# Antibody Fv variants against a Novosphingobium SH3 domain-containing protein

Target sequence: MTVEASPLPIDVPAAQLALLRPADRSDKPHLPVRGDLAHIGLAGRYFVPHYAVPMPHTIKAIAVLRAAGKAEGEELRTLRAGEVFDVLDMSGGWAWGQCEDDMLVGYVELTAIEARP

Starting Fv: VH: EVQLVESGGGLVQPGGSLRLSCAASGFRFKYSEMNWVRQAPGKGLEWVGEIEPRFVGSTTHYAESVKGRFTISRDDSKNSLYLQMNSLKTEDTAVYYCARRLKTIINGKVHLGGFDPWGQGTTVTVSS VL: DIVMTQTPLSLSVTPGQPASISCKSSQSLLDIFGYTRLNWVLQKPGQSPQRLIYEASNRASGVPDRFSGSGSGTDFTLKISRVEAEDVGVYYCMQSLGLTTFGQGTKLEIK

Folding the sequences together gives this model.
């Protein structure tokens, strides 16, 4: 039995269900959480030291969404100019965030994005 | 200003259907958990149901009194929340409010607020 | 479902005097993240409900400091140190640990 086999029990008492395997990202590629940081919308559902408010950005030119914040990171998909990417963290030339189109979570190079007004 | 405005209420016969709308402005609707709450004439508040944000799958939950008859949906492109009410009963007569579940960061700490804001409400009357 | 029980259901208070409203839950409202999922809501006559207290004891923005919330686990109290005319309305406790439920409401009147 896996978490994705049933509706997420997020509004059920979070203590019982919300952190089945927070360090195992293979089951939840669309969940904006990592070991130290999560989207603020997950507060009360997932325990992490820090929470971030998403900051919408626009992809400026064709870019690659990666599983890690480095050029060798596994390629998850191609992002097109004009796509919205909600940034949750920026470090080392990379932005970590979530694609608005398909909710996929990953890293994109800072040079490929521009803050939305 | 943060605002919610309900619409679509009216008079309907038992067994009928209505669709309520809730228009949101002034906040990032697509990241918000949204709720419906109703209040029968002279009675207290009764939670009707909720819908989660899309980034966690838009999961819905309902009070037992409406399960199977009511459906909550959202359209993030229109900043709108909906309540489809089918097989209406006289006990569904109420003012219907939409409400956002608030989460904030204040001085570096996350706070789980209650419902804020609430809309002005829209009245549904189920009567022969 | 988590049952929320308020007492009293009606309260008549002389202006300037304190008021106290009790709310009890059928199970603890403390989650594993340390949040107490108890809120107080005020509905003034002819108005929509409004947030008053969150996380059992935190005042919402704009709420006067004569309002205070306290309690933990299953027992919660809303106090008004000096009741004023604008405090009339119905007060509800509300939990968000499980599927949201409300207390029955406490009607506050000025006598």
């Amino acid at each position: 039995m896996t978490v994705e086999a049933s509706p997420l029990p997020i509004d059920v008492p979070a203590a019982q269900l919300a952190l089945l395997r927070p360090a195992d990202r293979s089951d939840k590629p669309h969940l904006p959480v990592r070991g130290d940081l999560a989207h603020i919308g997950l507060a009360g559902r997932y325990f992490v030291p820090h929470y971030a408010v998403p900051m919408p950005h626009t992809i400026k030119a064709i870019a690659v969404l990666r599983a890690a914040g480095k050029a060798e990171g596994e390629e998850l998909r191609t992002l097109r100019a004009g796509e919205v990417f909600d940034v949750l963290d920026m470090s080392g030339g990379w932005a970590w965030g979530q694609c608005e189109d398909d909710m996929l979570v990953g890293y994109v190079e800072l040079t490929a994005i521009e803050a939305r007004p | 200003e943060v605002q919610l405005v309900e619409s679509g209420g009216g008079l309907v016969q038992p067994g009928g259907s209505l669709r309520l709308s809730c228009a949101a402005s002034g906040f990032r609707f697509k990241y918000s958990e949204m709720n419906w709450v109703r209040q029968a004439p002279g009675k207290g508040l009764e939670w009707v149901g909720e819908i989660e944000p899309r980034f966690v799958g838009s999961t819905t939950h309902y009070a037992e009194s409406v399960k199977g008859r009511f459906t909550i949906s959202r359209d993030d492109s229109k900043n709108s929340l909906y309540l489809q009410m089918n097989s209406l009963k006289t006990e569904d007569t109420a003012v219907y409010y939409c409400a956002r579940r608030l989460k904030t960061i204040i001085n570096g700490k996350v706070h789980l607020g209650g419902f804020d804001p609430w809309g002005q409400g829209t009245t549904v009357t189920v009567s022969s | 479902d988590i049952v929320m029980t308020q007492t009293p259901l009606s309260l008549s208070v002389t202006p300037g005097q304190p008021a106290s409203i009790s709310c009890k839950s059928s199970q603890s409202l403390l989650d594993i993240f340390g949040y107490t999922r108890l809120n107080w809501v005020l509905q003034k006559p002819g108005q929509s409900p409004q947030r008053l207290i969150y996380e059992a004891s935190n005042r919402a923005s704009g709420v006067p400091d004569r309002f205070s919330g306290s309690g933990s686990g299953t027992d919660f109290t809303l106090k008004i140190s000096r009741v004023e005319a604008e405090d009339v309305g119905v007060y509800y406790c509300m939990q968000s640990l499980g599927l949201t439920t409300f207390g029955q409401g406490t009607k506050l009147e000025i006598k």

The target was a bacterial dipeptidyl-peptidase SH3 domain-containing protein from Novosphingobium, or possibly one domain of it. One part of the site ran from His39 to Phe47, where hydrophobic side chains and accessible backbone surrounded the positively charged Arg45. The other combined the nonpolar Pro54, Pro56 and Met103 with the acidic Asp86 and Glu100. The starting Fv met this surface mainly through its three VH loops and CDR-L1.

Binder residues are marked VH or VL, unmarked residues belong to the target, and numbering is sequential along each chain. All structures and effects on binding were computed rather than measured, and may be in error.

1. Mutation of VH arginine 54 to lysine was predicted to be neutral, and the starting Fv remained the working design. In CDR-H2, the arginine had hydrogen-bonded to the backbone of Glu100 and Asp101 and rested against Met103. Lysine kept the charge but only grazed Met103, while the pose shifted and VL Ile32 reached Val12. Either the hydrogen bonds were worth little or the new contact offset their loss.

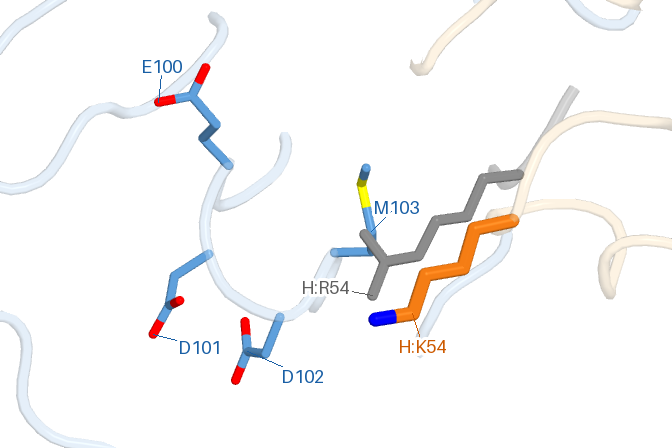
VH arginine 54 to lysine beside Glu100, Asp101 and Met103, with the old side chain in gray, the new one in orange and target residues in blue. In every panel, a dashed line is a polar contact in that particular model; only those that persist from model to model count as bonds in the text.

2. Combining VH glutamate 33 to tryptophan with VL leucine 97 to alanine was expected to reduce affinity, and neither was kept. VH Glu33 in CDR-H1 had formed a salt bridge with Arg45, whereas VL Leu97 in CDR-L3 hardly reached the target. The mutant could not be placed reliably, so its contacts were unknown. Replacing a charge partner of Arg45 with a bulky ring was a plausible cause, although the two mutations were not separated.

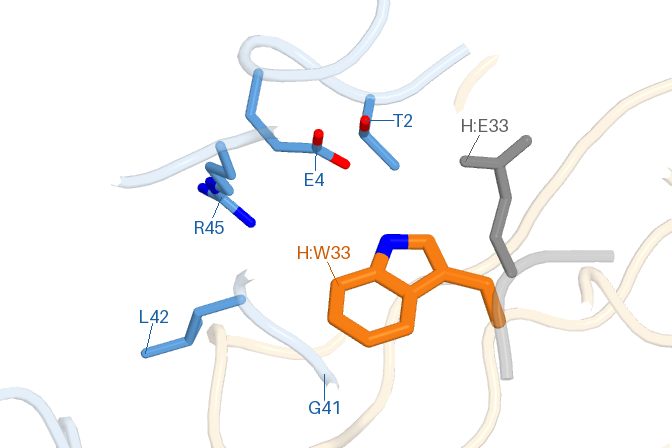
VH glutamate 33 to tryptophan, shown with Gly41, Leu42 and Arg45.

3. With VL leucine 97 to valine, predicted binding was improved, and this mutant became the working design. Leucine had brushed Asp11 and Val12, and the shorter valine made no lasting contact. The pose moved, and hydrogen bonds from VH Arg54 to the Glu100 backbone and from VL Arg37 to the Gly44 backbone were lost. The contacts did not explain the gain.

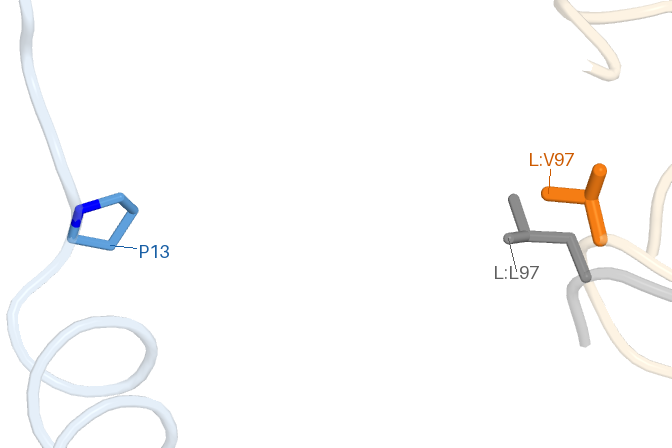
VL leucine 97 to valine, shown with Pro13.

4. Changing VH lysine 30 to isoleucine was expected to enhance affinity, and the mutation was carried forward. This CDR-H1 lysine had formed salt bridges with Asp86 and Glu100. Isoleucine simply lay against Glu100, in an adjusted pose that restored the bond from VH Arg54 to that residue's backbone. Exposed salt bridges often barely repay the cost of stripping water from their charges, which may be why a nonpolar side chain did better.

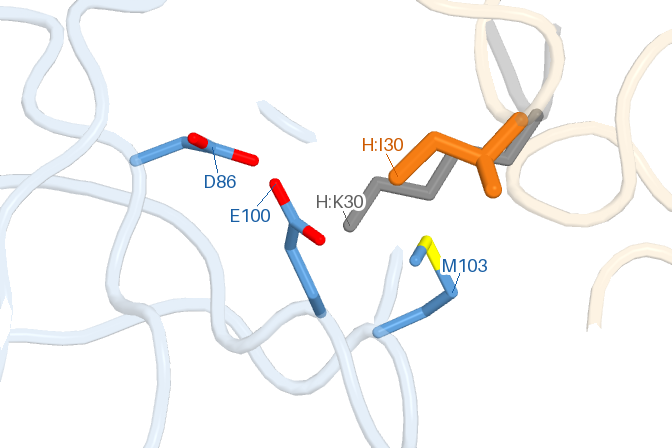
VH lysine 30 to isoleucine near Asp86, Glu100 and Met103.

5. Together, VH arginine 28 to methionine and VH valine 56 to leucine were predicted to be beneficial, and both entered the working design. In CDR-H1, VH Arg28 had by then paired with Asp86 and Glu100; methionine instead settled on Pro54 and Pro56 as the pose shifted. In CDR-H2, valine had only skimmed Leu31, Leu42 and Tyr46, whereas the longer leucine fitted against Leu42 and Arg45. Added nonpolar packing probably helped, but the credit could not be divided.

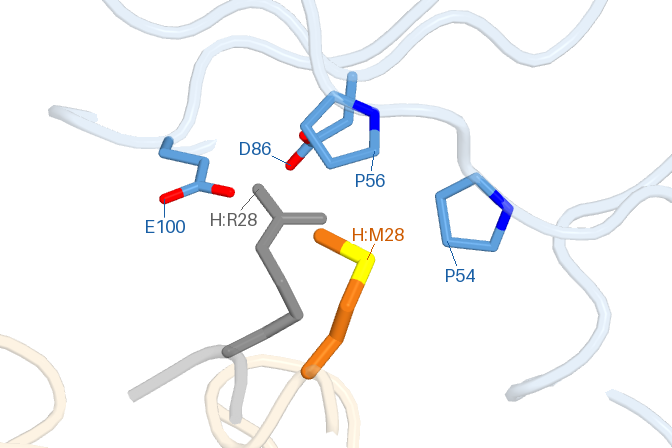
VH arginine 28 to methionine among Pro54, Pro56, Asp86 and Glu100.

6. Exchanging VH isoleucine 30 to leucine left predicted binding unchanged, so isoleucine stayed. Both isomers lay against Glu100 and Met103, suggesting that the position accepted an aliphatic group of this size however it branched.

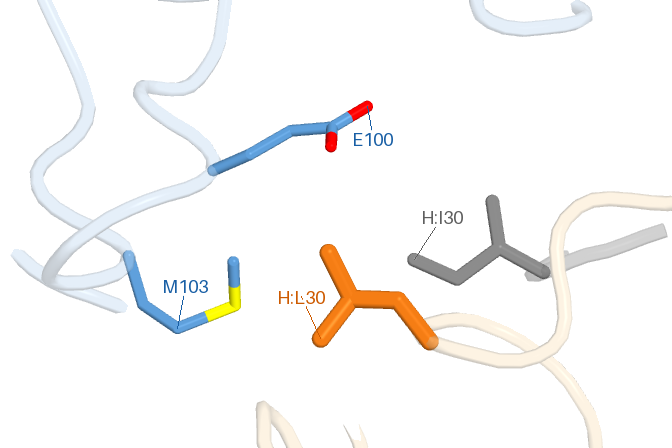
VH isoleucine 30 to leucine beside Glu100 and Met103.

7. Mutation of VH tyrosine 31 to glutamate was predicted to be strongly deleterious and was rejected. The CDR-H1 tyrosine had nestled among His39, Pro54, Asp86, Gln98 and Met103, hydrogen-bonding to Asp86. Glutamate touched Pro54 and bonded to His39, but brought negative charge close to Asp86 and Glu100. The pose changed, and VH Met28, VH Ile30 and VH Leu56 each lost packing. Repulsion probably compounded the loss of the ring.

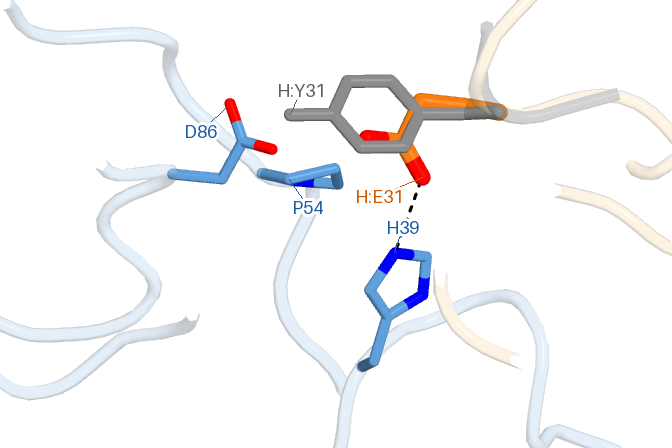
VH tyrosine 31 to glutamate near His39, Pro54 and Asp86, with the old binder laid onto the new pose.

8. Changing VH tyrosine 31 to arginine was expected to reduce affinity greatly, and tyrosine was retained. No dependable model of the complex emerged to show what replaced the ring's contacts. A positive charge might have seemed suited to the nearby carboxylates, so the result suggested that the shape and hydrogen bonding of tyrosine mattered more than complementary charge.

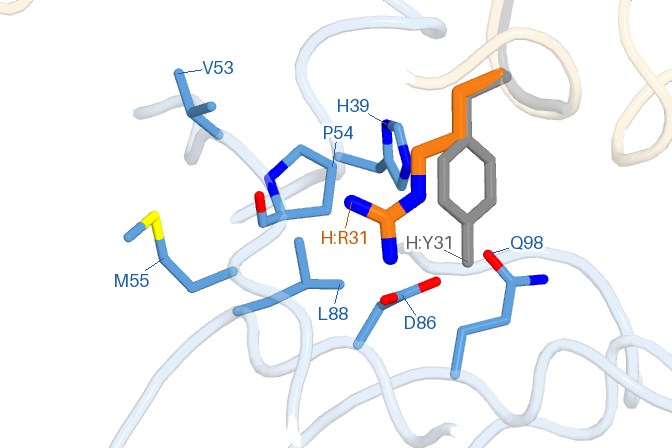
VH tyrosine 31 to arginine near His39, Pro54, Asp86 and Gln98, with the mutant laid onto the earlier design's pose.

9. With VL phenylalanine 33 to threonine, predicted binding was sharply reduced, and the mutant was set aside. The CDR-L1 ring had spanned Gly44, Arg45 and Phe47, whereas threonine reached only Gly44. A small, polar side chain apparently could not cover this stretch of the target loop as a broad aromatic face did.

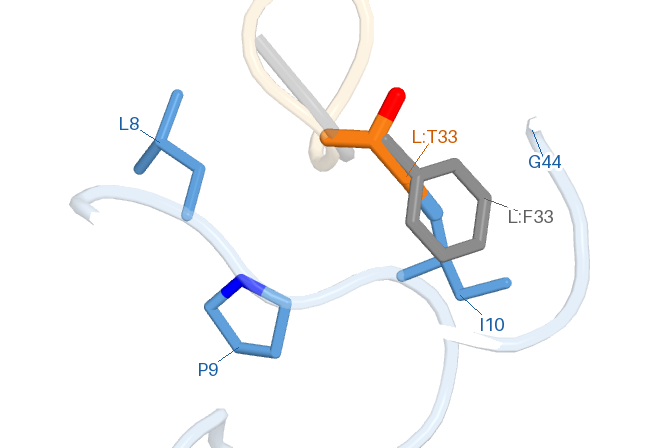
VL phenylalanine 33 to threonine with Leu8, Pro9, Ile10 and Gly44, the old binder being laid onto the new pose.

10. The charge reversal of VL arginine 37 to glutamate was predicted to be deleterious and was not adopted. In the working design, this CDR-L1 arginine was again hydrogen-bonded to the Gly44 backbone. Glutamate made no persistent contact, presumably because it was shorter and could not donate a hydrogen bond to a backbone carbonyl.

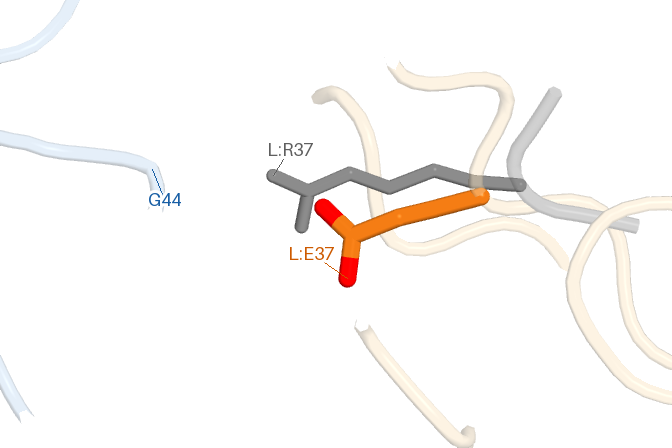
VL arginine 37 to glutamate, shown with Gly44.

11. Mutating VL leucine 99 to proline was expected to leave affinity about the same, and leucine was kept. Neither residue engaged the target steadily from this CDR-L3 position, and the loop seemed to tolerate proline's restricted backbone.

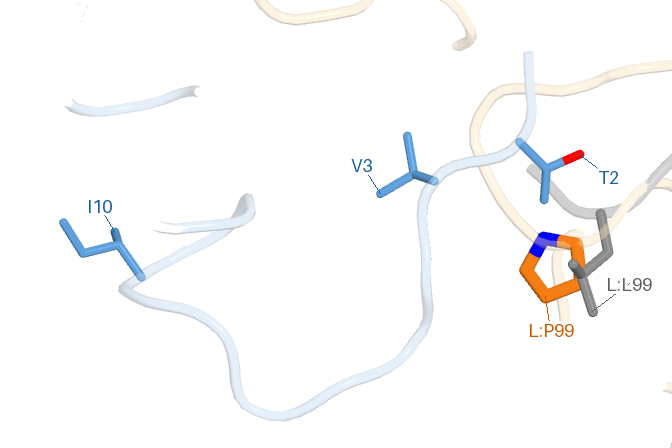
VL leucine 99 to proline, shown with Thr2, Val3 and Ile10.

12. The pairing of VH arginine 54 to methionine with VL isoleucine 32 to phenylalanine was predicted to be neutral, and the working design stood. Methionine preserved the contact with Met103 but gave up the backbone hydrogen bonds to Glu100 and Asp101. In CDR-L1, phenylalanine lost isoleucine's contacts with Pro9 and Val12. Elsewhere, VH Val110 met Ile40 and VH Ile30 left Met103. As with lysine at VH position 54, the arginine's hydrogen bonds appeared dispensable, though compensation could not be excluded.

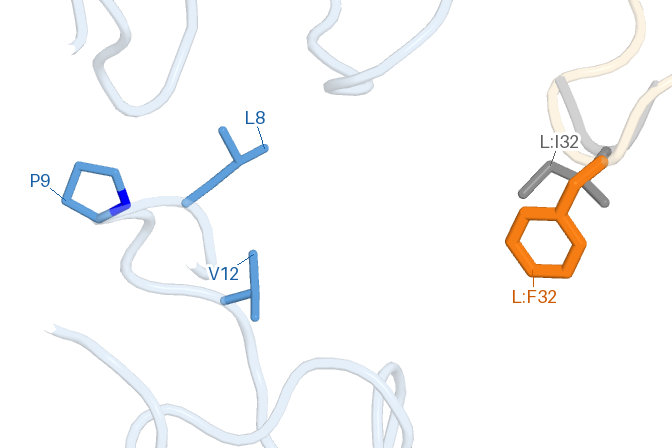
VL isoleucine 32 to phenylalanine, shown with Leu8, Pro9 and Val12.

13. When VH arginine 101 to isoleucine was combined with VH threonine 104 to glutamate, predicted binding was improved, and both CDR-H3 mutations were kept. Before and after, VH position 101 had no stable target contact and VH position 104 only grazed Ile40. VH Leu112 and VL Arg37 gained packing against Gly44, while VH Ile105 parted from Tyr51. An indirect effect on loop shape or charge was possible, but the contacts gave no clear explanation and singled out neither mutation.

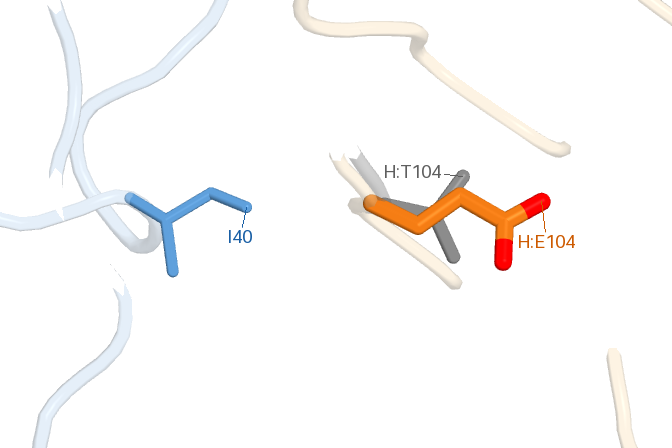
VH threonine 104 to glutamate beside Ile40.

14. A mutant carrying VH tyrosine 31 to leucine and VH glutamate 52 to tyrosine was expected to reduce affinity severely and was discarded. Leucine kept only the Pro54 contact, losing His39, Met103 and the bond to Asp86. In CDR-H2, the new tyrosine still lay against Arg45 but offered a hydrogen bond in place of a salt bridge. In the altered pose, VH Met28, VH Ile30 and VH Phe55 lost contacts, while VL Ile32 reached Leu20. Either mutation, or both, could have been responsible.

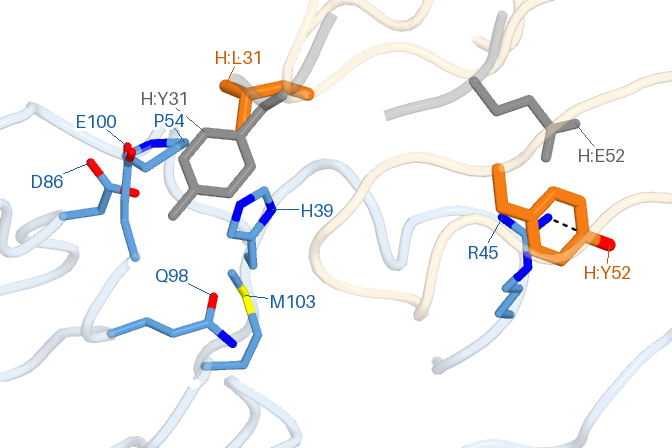
VH tyrosine 31 to leucine and VH glutamate 52 to tyrosine, shown with His39, Arg45, Pro54 and Asp86.

The best design overall was mutant 13, with a confidently modelled interface and predicted binding greatly improved over the start. It differed from the starting Fv by VH Met28, VH Ile30, VH Leu56, VH Ile101, VH Glu104 and VL Val97.

Final Fv: VH: EVQLVESGGGLVQPGGSLRLSCAASGFMFIYSEMNWVRQAPGKGLEWVGEIEPRFLGSTTHYAESVKGRFTISRDDSKNSLYLQMNSLKTEDTAVYYCARILKEIINGKVHLGGFDPWGQGTTVTVSS VL: DIVMTQTPLSLSVTPGQPASISCKSSQSLLDIFGYTRLNWVLQKPGQSPQRLIYEASNRASGVPDRFSGSGSGTDFTLKISRVEAEDVGVYYCMQSVGLTTFGQGTKLEIK

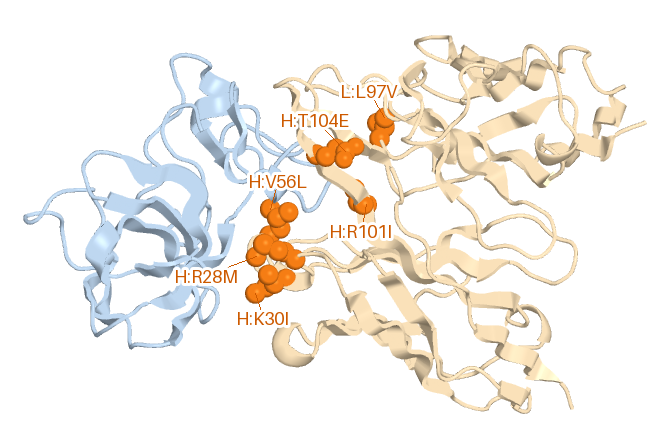
The whole final complex, with the target in pale blue, the binder in pale orange and side chains that differ from the start as orange spheres.

For this target, the predictions favored two aromatic anchors: tyrosine at VH 31, lying against His39 and Pro54 and bonded to Asp86, and phenylalanine at VL 33, covering the loop from Gly44 to Phe47. They also favored arginine at VL 37 as a donor to the Gly44 backbone, and glutamates at VH 33 and VH 52 beside Arg45, although those acids were tested only in double mutants. VH Phe55 and the CDR-H3 residues around Ile40 to Gly44, notably VH Lys103, supplied much of the remaining modelled interface but were not varied.

Around this core, nonpolar side chains were preferred: isoleucine or leucine at VH 30 and, as a pair, methionine at VH 28 with leucine at VH 56. VH 54 and VL 99 tolerated the changes tried. The predictions argued against replacing either anchor with a smaller or charged residue, placing an acid at VL 37, or assuming that Asp86 and Glu100 needed positively charged partners.